# Shaping a nanobody against glutathione gamma-glutamylcysteinyltransferase

The target is glutathione gamma-glutamylcysteinyltransferase from Cyanophyceae.

Target sequence: MIDRYLIARQGLTLSQLAALLQTYPVTVEQYYGSDLGLAEFRQILGISLGKANQYILVNYLRSSIGQETGGHISPLAAYHAEQDQVLILDVARYKYPPIWVSVQALWQAMQTIDPVSGKSRGFLVIHNREPNPKN

Starting nanobody: QVQLVESGGGLVQAGGSLRLSCAASGYTSSTYWFGWFRQAPGKEREGVAAMRSAGDITLYADSVKGRFTISRDKGKNTVYLQMDSLKPEDTATYYCAATSGGFSKTEADHWGQGTQVTVSS

All structures and outcomes here are computed predictions, and none has been checked by experiment.

## The binder's CDR3 and CDR1 loops

Trial 1 makes G101K+K105R in the binder's CDR3. G101 grazes target V28, E29 and Q30, while K105 rests against target D35. The pair is predicted to strengthen binding and becomes the incumbent, the design on which further replacements are made. In a shifted pose, K101 forms a backbone-to-backbone hydrogen bond with target Q30, and R105 a salt bridge with target E40. Binder W33 also gains packing against target I44, and D56 against target I47 and K51. Arginine's reach may help, though either replacement could be responsible.

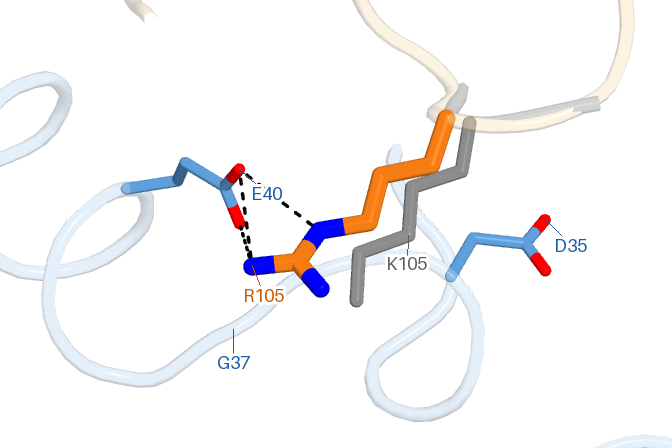
K105R near target D35, G37 and E40, with the old binder laid onto the new pose, the old side chain gray, the new one orange and target residues blue. Dashes in these pictures mark polar contacts in a single prediction; the text goes by what most predictions agree on, which may be fewer bonds.

Trial 2 makes Y32L+F103Y. In the incumbent, Y32 has no lasting hold on the target, and F103 lies against target Y31, L36 and E40. This design is predicted to bind better and takes over as incumbent. L32 settles against target T27 and E29, while Y103 only brushes target Y31 and L36. Leucine may fit this strand more easily than a bulky ring, but its contribution is not isolated.

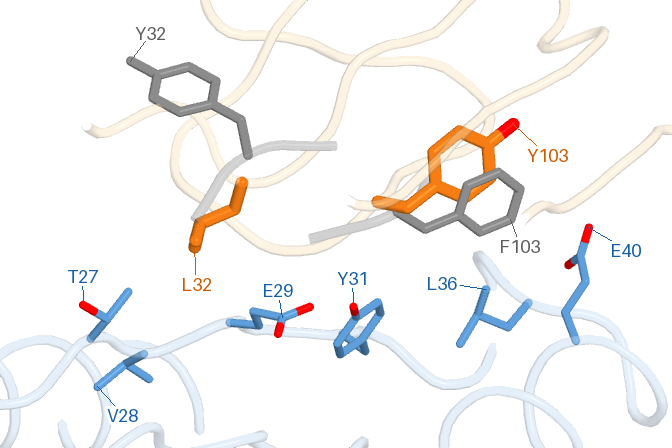
Y32L+F103Y with target T27, V28, E29, Y31, L36 and E40.

Trial 3, L32K+R105K, changes the leucine lying on target T27 and E29 and the arginine that meets target D35 and pairs with E40. It is predicted to weaken binding and is dropped. K32 keeps leucine's neighbours, and K105 still meets D35, but the E40 salt bridge disappears. Positive charge alone seems insufficient at 105.

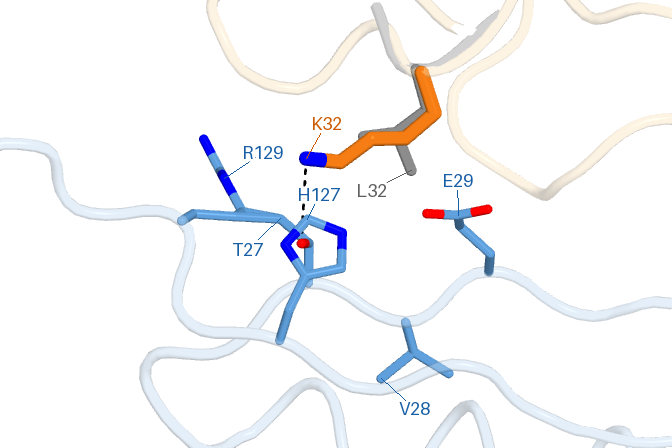
L32K with target T27, V28, E29, H127 and R129.

## The charges of CDR2 and the middle of CDR3

Trial 4 makes D56E+G102L. Binder D56 contacts target I47 and forms a salt bridge with K51, while G102 skims target E29, Q30 and Y31. The pair is predicted to impair binding, so the incumbent stays. E56 keeps I47 but loses K51, and L102 leans on the target's Q30 and Y32. Other contacts appear, including a backbone hydrogen bond from Y103 to target Q30, but W33 and R52 lose their respective hydrogen bonds to target E29 and S48. The longer acid may misplace its charge, or leucine may crowd the loop.

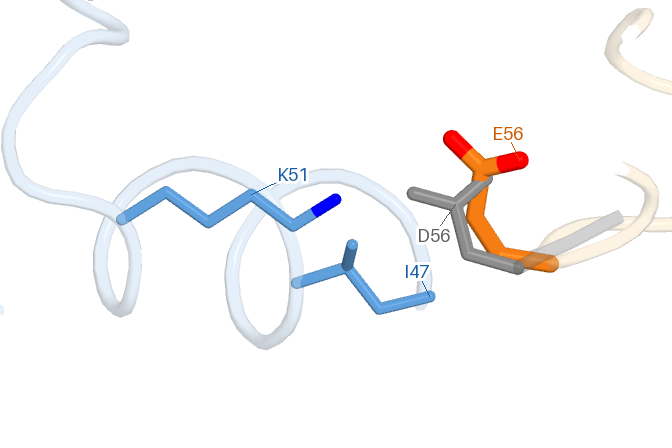
D56E beside target I47 and K51.

Trial 5 makes R52L+Y103F. Binder R52 forms a salt bridge with target E29 and hydrogen bonds with S48 and Q54, while Y103 lightly contacts target Y31 and L36. The design is predicted to bind far worse and is set aside. No reliable pose emerges, so its contacts cannot be read. Leucine's inability to supply arginine's polar bonds is a plausible cause.

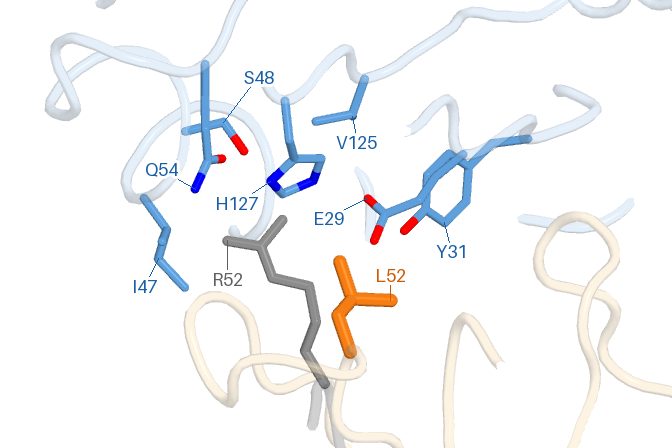
R52L with target E29, Y31, I47, S48, Q54, V125 and H127.

Trial 6, S100L, changes a serine that just reaches target V28. It is predicted to be tolerated, with no clear gain, and is not kept. L100 finds no stable partner, although G102 gains a backbone hydrogen bond with target Q30 and S104 meets target D35. The side chain at 100 probably contributes little.

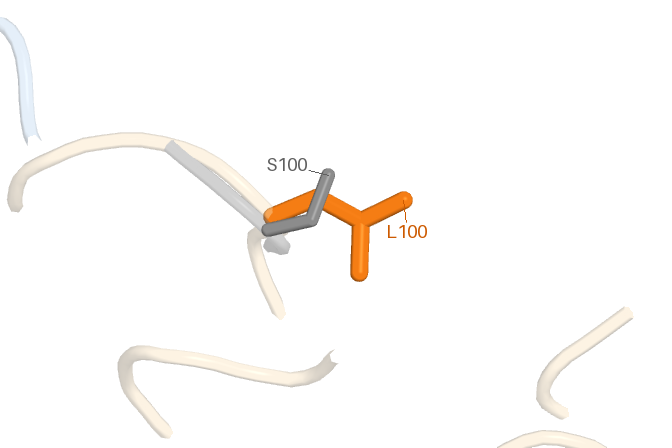
S100L, with no target residue near enough to draw.

Trial 7 makes D56N+G102S, changing the aspartate beside target I47 and K51 and the glycine skimming target E29 to Y31. The pair is predicted to be severely damaging and is discarded. The binder cannot be placed with confidence. Asparagine lacks the charge that paired with K51, and serine restricts the backbone more than glycine does, so either could matter.

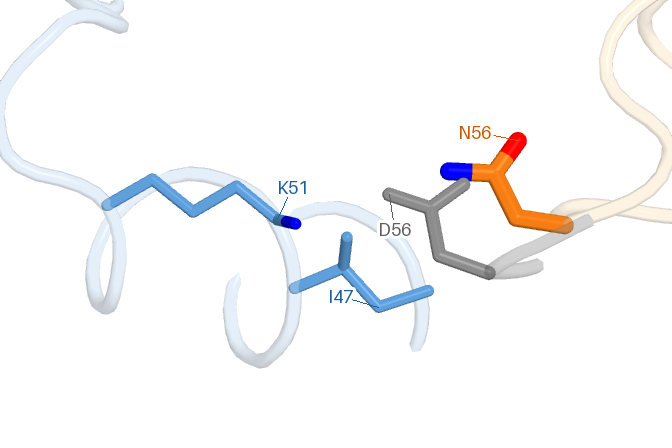
D56N beside target I47 and K51.

Trial 8, R52L+G102F, replaces the arginine bonded to target E29, S48 and Q54, along with that same glycine. Binding is predicted to weaken greatly, and the incumbent stands. Again there is no dependable pose. Sharing R52L with trial 5 points to the lost arginine, though a large ring at 102 could also interfere.

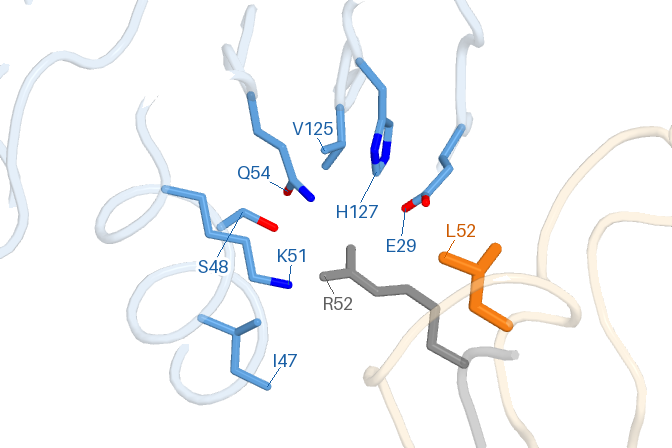
R52L with target E29, I47, S48, K51, Q54, V125 and H127.

## Around target D35 and E40

Trial 9 makes R105I alone, at the residue that rests on target D35 and pairs with E40. It is predicted to impair binding and is not adopted. I105 still touches D35 but cannot form the salt bridge, and binder D56 slips off target I47. This isolates the predicted value of R105, which probably comes from delivering a positive charge to E40.

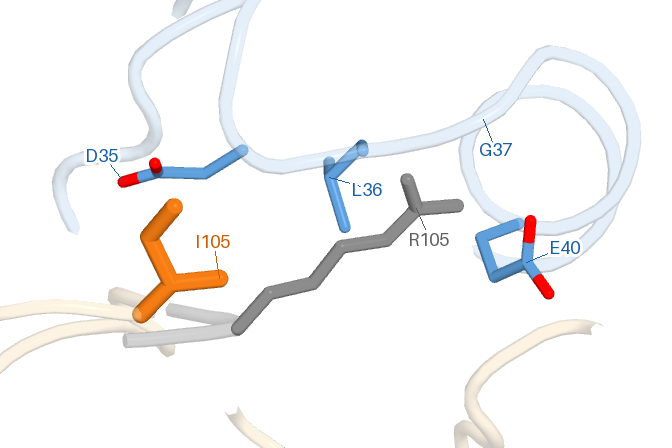
R105I with target D35, L36, G37 and E40.

Trial 10 makes L59G+Y103F. Binder L59 lies against target E40 and Q43, and Y103 brushes target Y31 and L36. The result is predicted to bind much worse and is dropped. Its pose is too uncertain to interpret. Glycine removes the side chain that covered this part of the target helix, a likely cost, although Y103 also loses its hydroxyl.

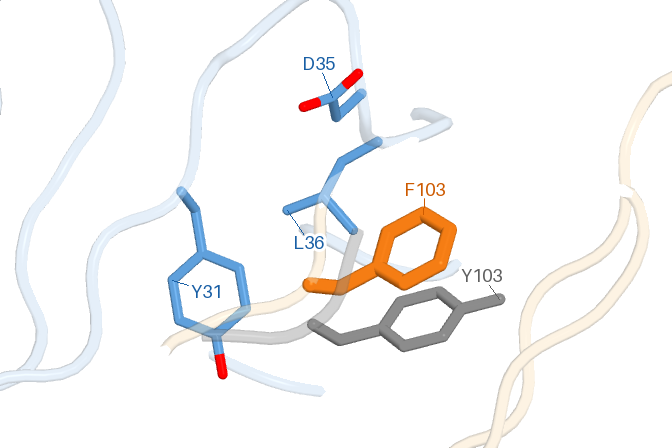
Y103F with target Y31, D35 and L36.

Trial 11, T99Y, changes a CDR3 residue that has no persistent contact with the target. It is predicted to improve binding and gives the new incumbent. Y99 has no regular partner either, but Y103 now sits against target L36, S104 meets target D35, and R105 forms a backbone-to-backbone hydrogen bond with D35. Binder D56 loses target I47. Direct contacts at 99 do not explain the gain, so the ring may act by shaping the loop.

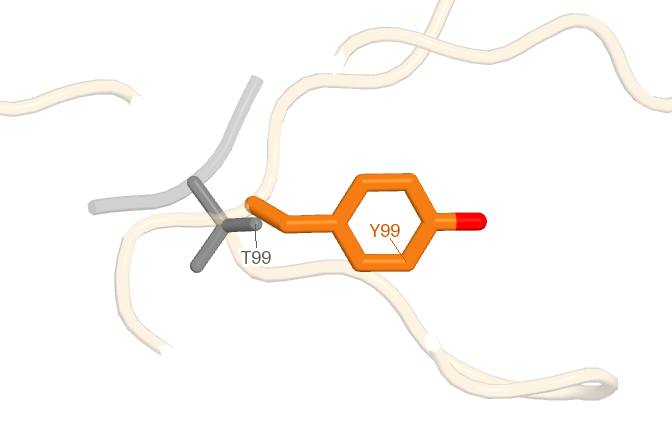
T99Y, with no target residue near enough to draw.

Trial 12 makes Y103F+R105K. Y103 now lies against target L36 and E40 and hydrogen bonds to E40, while R105 holds the target's D35 backbone and forms a salt bridge with E40. The pair is predicted to weaken binding and is rejected. F103 keeps L36, and K105 keeps D35 and adds L36, but neither engages E40. The hydroxyl and guanidinium groups probably suit that carboxylate better than these close substitutes do.

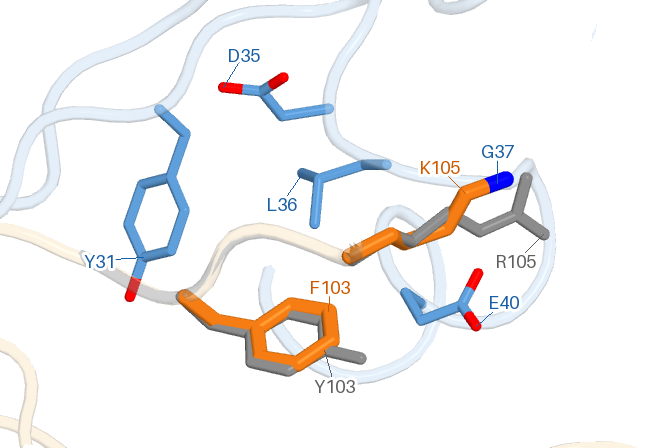
Y103F+R105K with target Y31, D35, L36, G37 and E40.

Trial 13, T106K, alters a threonine in glancing contact with target D35. Binding is predicted to stay about the same, and the incumbent is retained. K106 hydrogen bonds to the backbone of target S34, and S104 to target D35. These bonds may add little because water competes for them at the interface's edge.

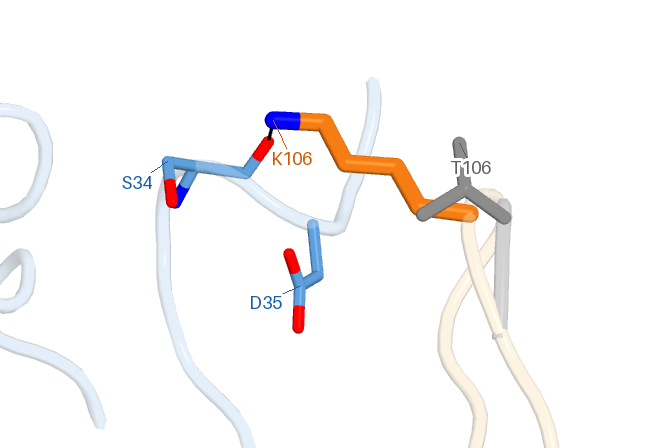
T106K beside target S34 and D35.

## Polar and aromatic contacts across the loops

Trial 14 makes R52N+G102N. R52 bonds to target E29, S48 and Q54, while G102 grazes target Q30 and Y31. The pair is predicted to impair binding severely and is discarded. N52 scarcely reaches E29, and N102 rests on Q30. Binder L32 loses target E29, and W33 exchanges its hydrogen bond to target Y31 for packing while losing target I44. Asparagine, short and neutral, seems unable to stand in for arginine, though the change at 102 may share the blame.

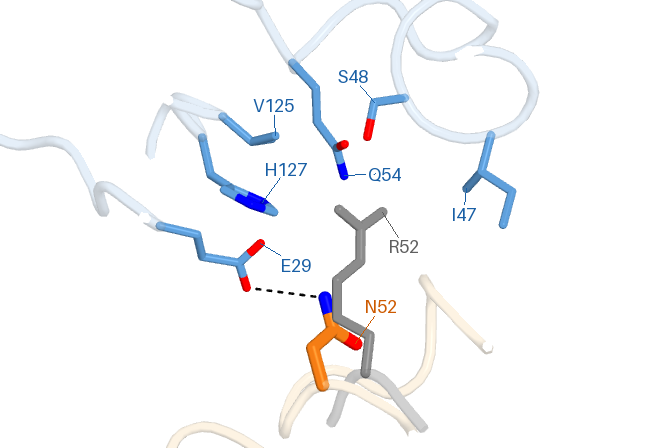
R52N with target E29, I47, S48, Q54, V125 and H127.

Trial 15, Y103H, changes only the tyrosine that lies on target L36 and hydrogen bonds to E40. It is predicted to be highly damaging, so tyrosine stays. H103 makes only faint contact with target Y31, D35, L36 and E40. The smaller, more polar ring probably cannot both cover L36 and reach the acid.

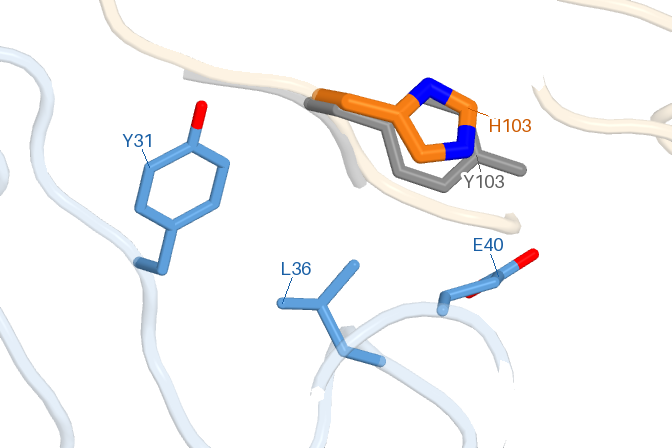
Y103H with target Y31, L36 and E40.

Trial 16 makes D56R+R105N. D56 pairs with target K51, and R105 engages target D35 and E40. This design is predicted to bind far worse and is set aside. The pose moves, R56 has no stable partner, and N105 hydrogen bonds to D35 but misses E40. New contacts form with target Q30, Y31 and L36, while others with T27, I44 and S48 are lost. The missing salt bridges are a likely cause, perhaps compounded by repulsion between R56 and target K51.

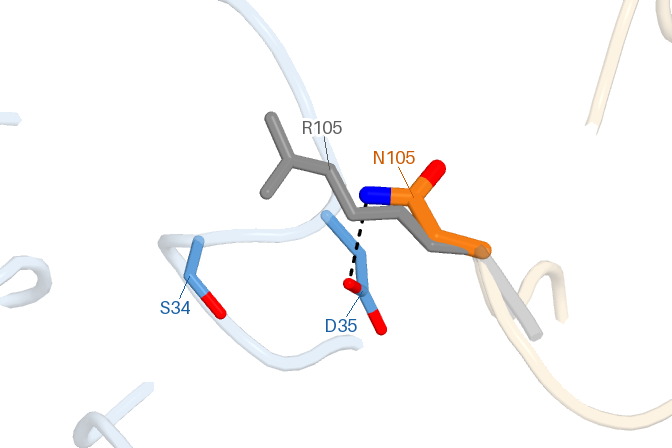
R105N near target S34 and D35, with the old binder laid onto the new pose.

Trial 17 makes W33F+K101Y. Binder W33 hydrogen bonds to target Y31 and rests against I44, while K101 skims target V28 to Q30. The pair is predicted to weaken binding and is not kept. F33 lies against Y31 without the hydrogen bond or the I44 contact, and Y101 forms a backbone hydrogen bond with target Q30. Tryptophan's larger ring and NH donor may be what is missed.

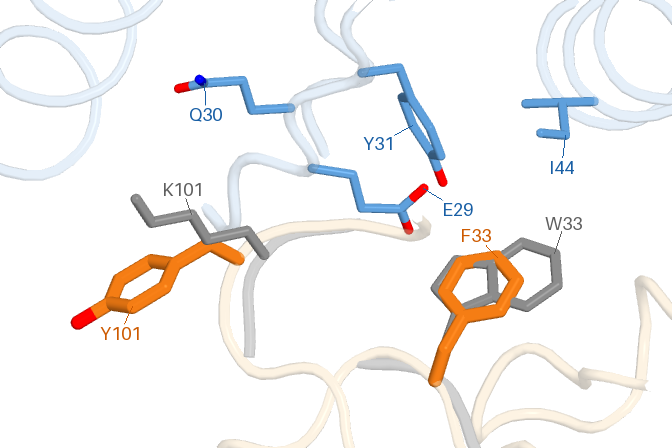
W33F+K101Y with target E29, Q30, Y31 and I44.

## The whole interface

The best design is the incumbent from trial 11, carrying Y32L+T99Y+G101K+F103Y+K105R. It is predicted to bind far better than the starting nanobody, with a confidently modelled interface.

Final nanobody: QVQLVESGGGLVQAGGSLRLSCAASGYTSSTLWFGWFRQAPGKEREGVAAMRSAGDITLYADSVKGRFTISRDKGKNTVYLQMDSLKPEDTATYYCAAYSKGYSRTEADHWGQGTQVTVSS

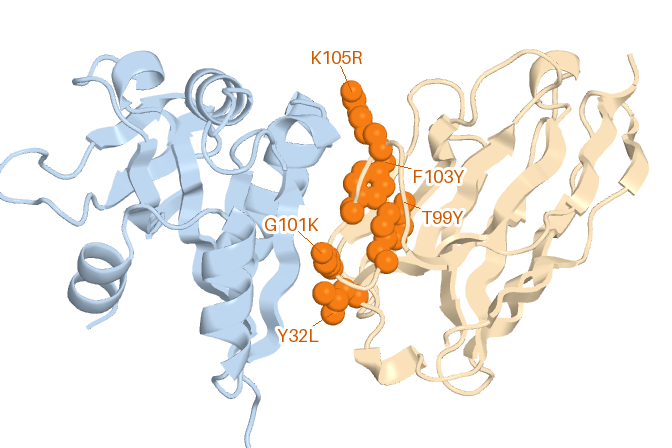
The final complex, with the target pale blue, the binder pale orange and side chains that differ from the start shown as orange spheres.

Against target D35, L36 and E40, the predictions favor tyrosine at binder position 103, for packing and a hydrogen bond, and arginine at 105, for a far-reaching positive charge. Tyrosine at 99 appears to help indirectly. Single replacements support each of these choices.

The other preferences rest on paired replacements and are less certain. In CDR2, the predictions favor R52 for target E29, S48 and Q54, the short acid D56 for target K51, and hydrophobic L59 along the target helix, where the untested I57 also covers target I44 and I47. In CDR1, they favor L32 against target T27 and E29, and W33 spanning target Y31 and I44.

The predictions argue against shortening or neutralizing R52 and R105, altering D56, or replacing G102, since every design without that glycine is predicted to bind worse. Even conservative replacements deserve caution where they remove a polar bond, while S100L and T106K offer no clear predicted benefit.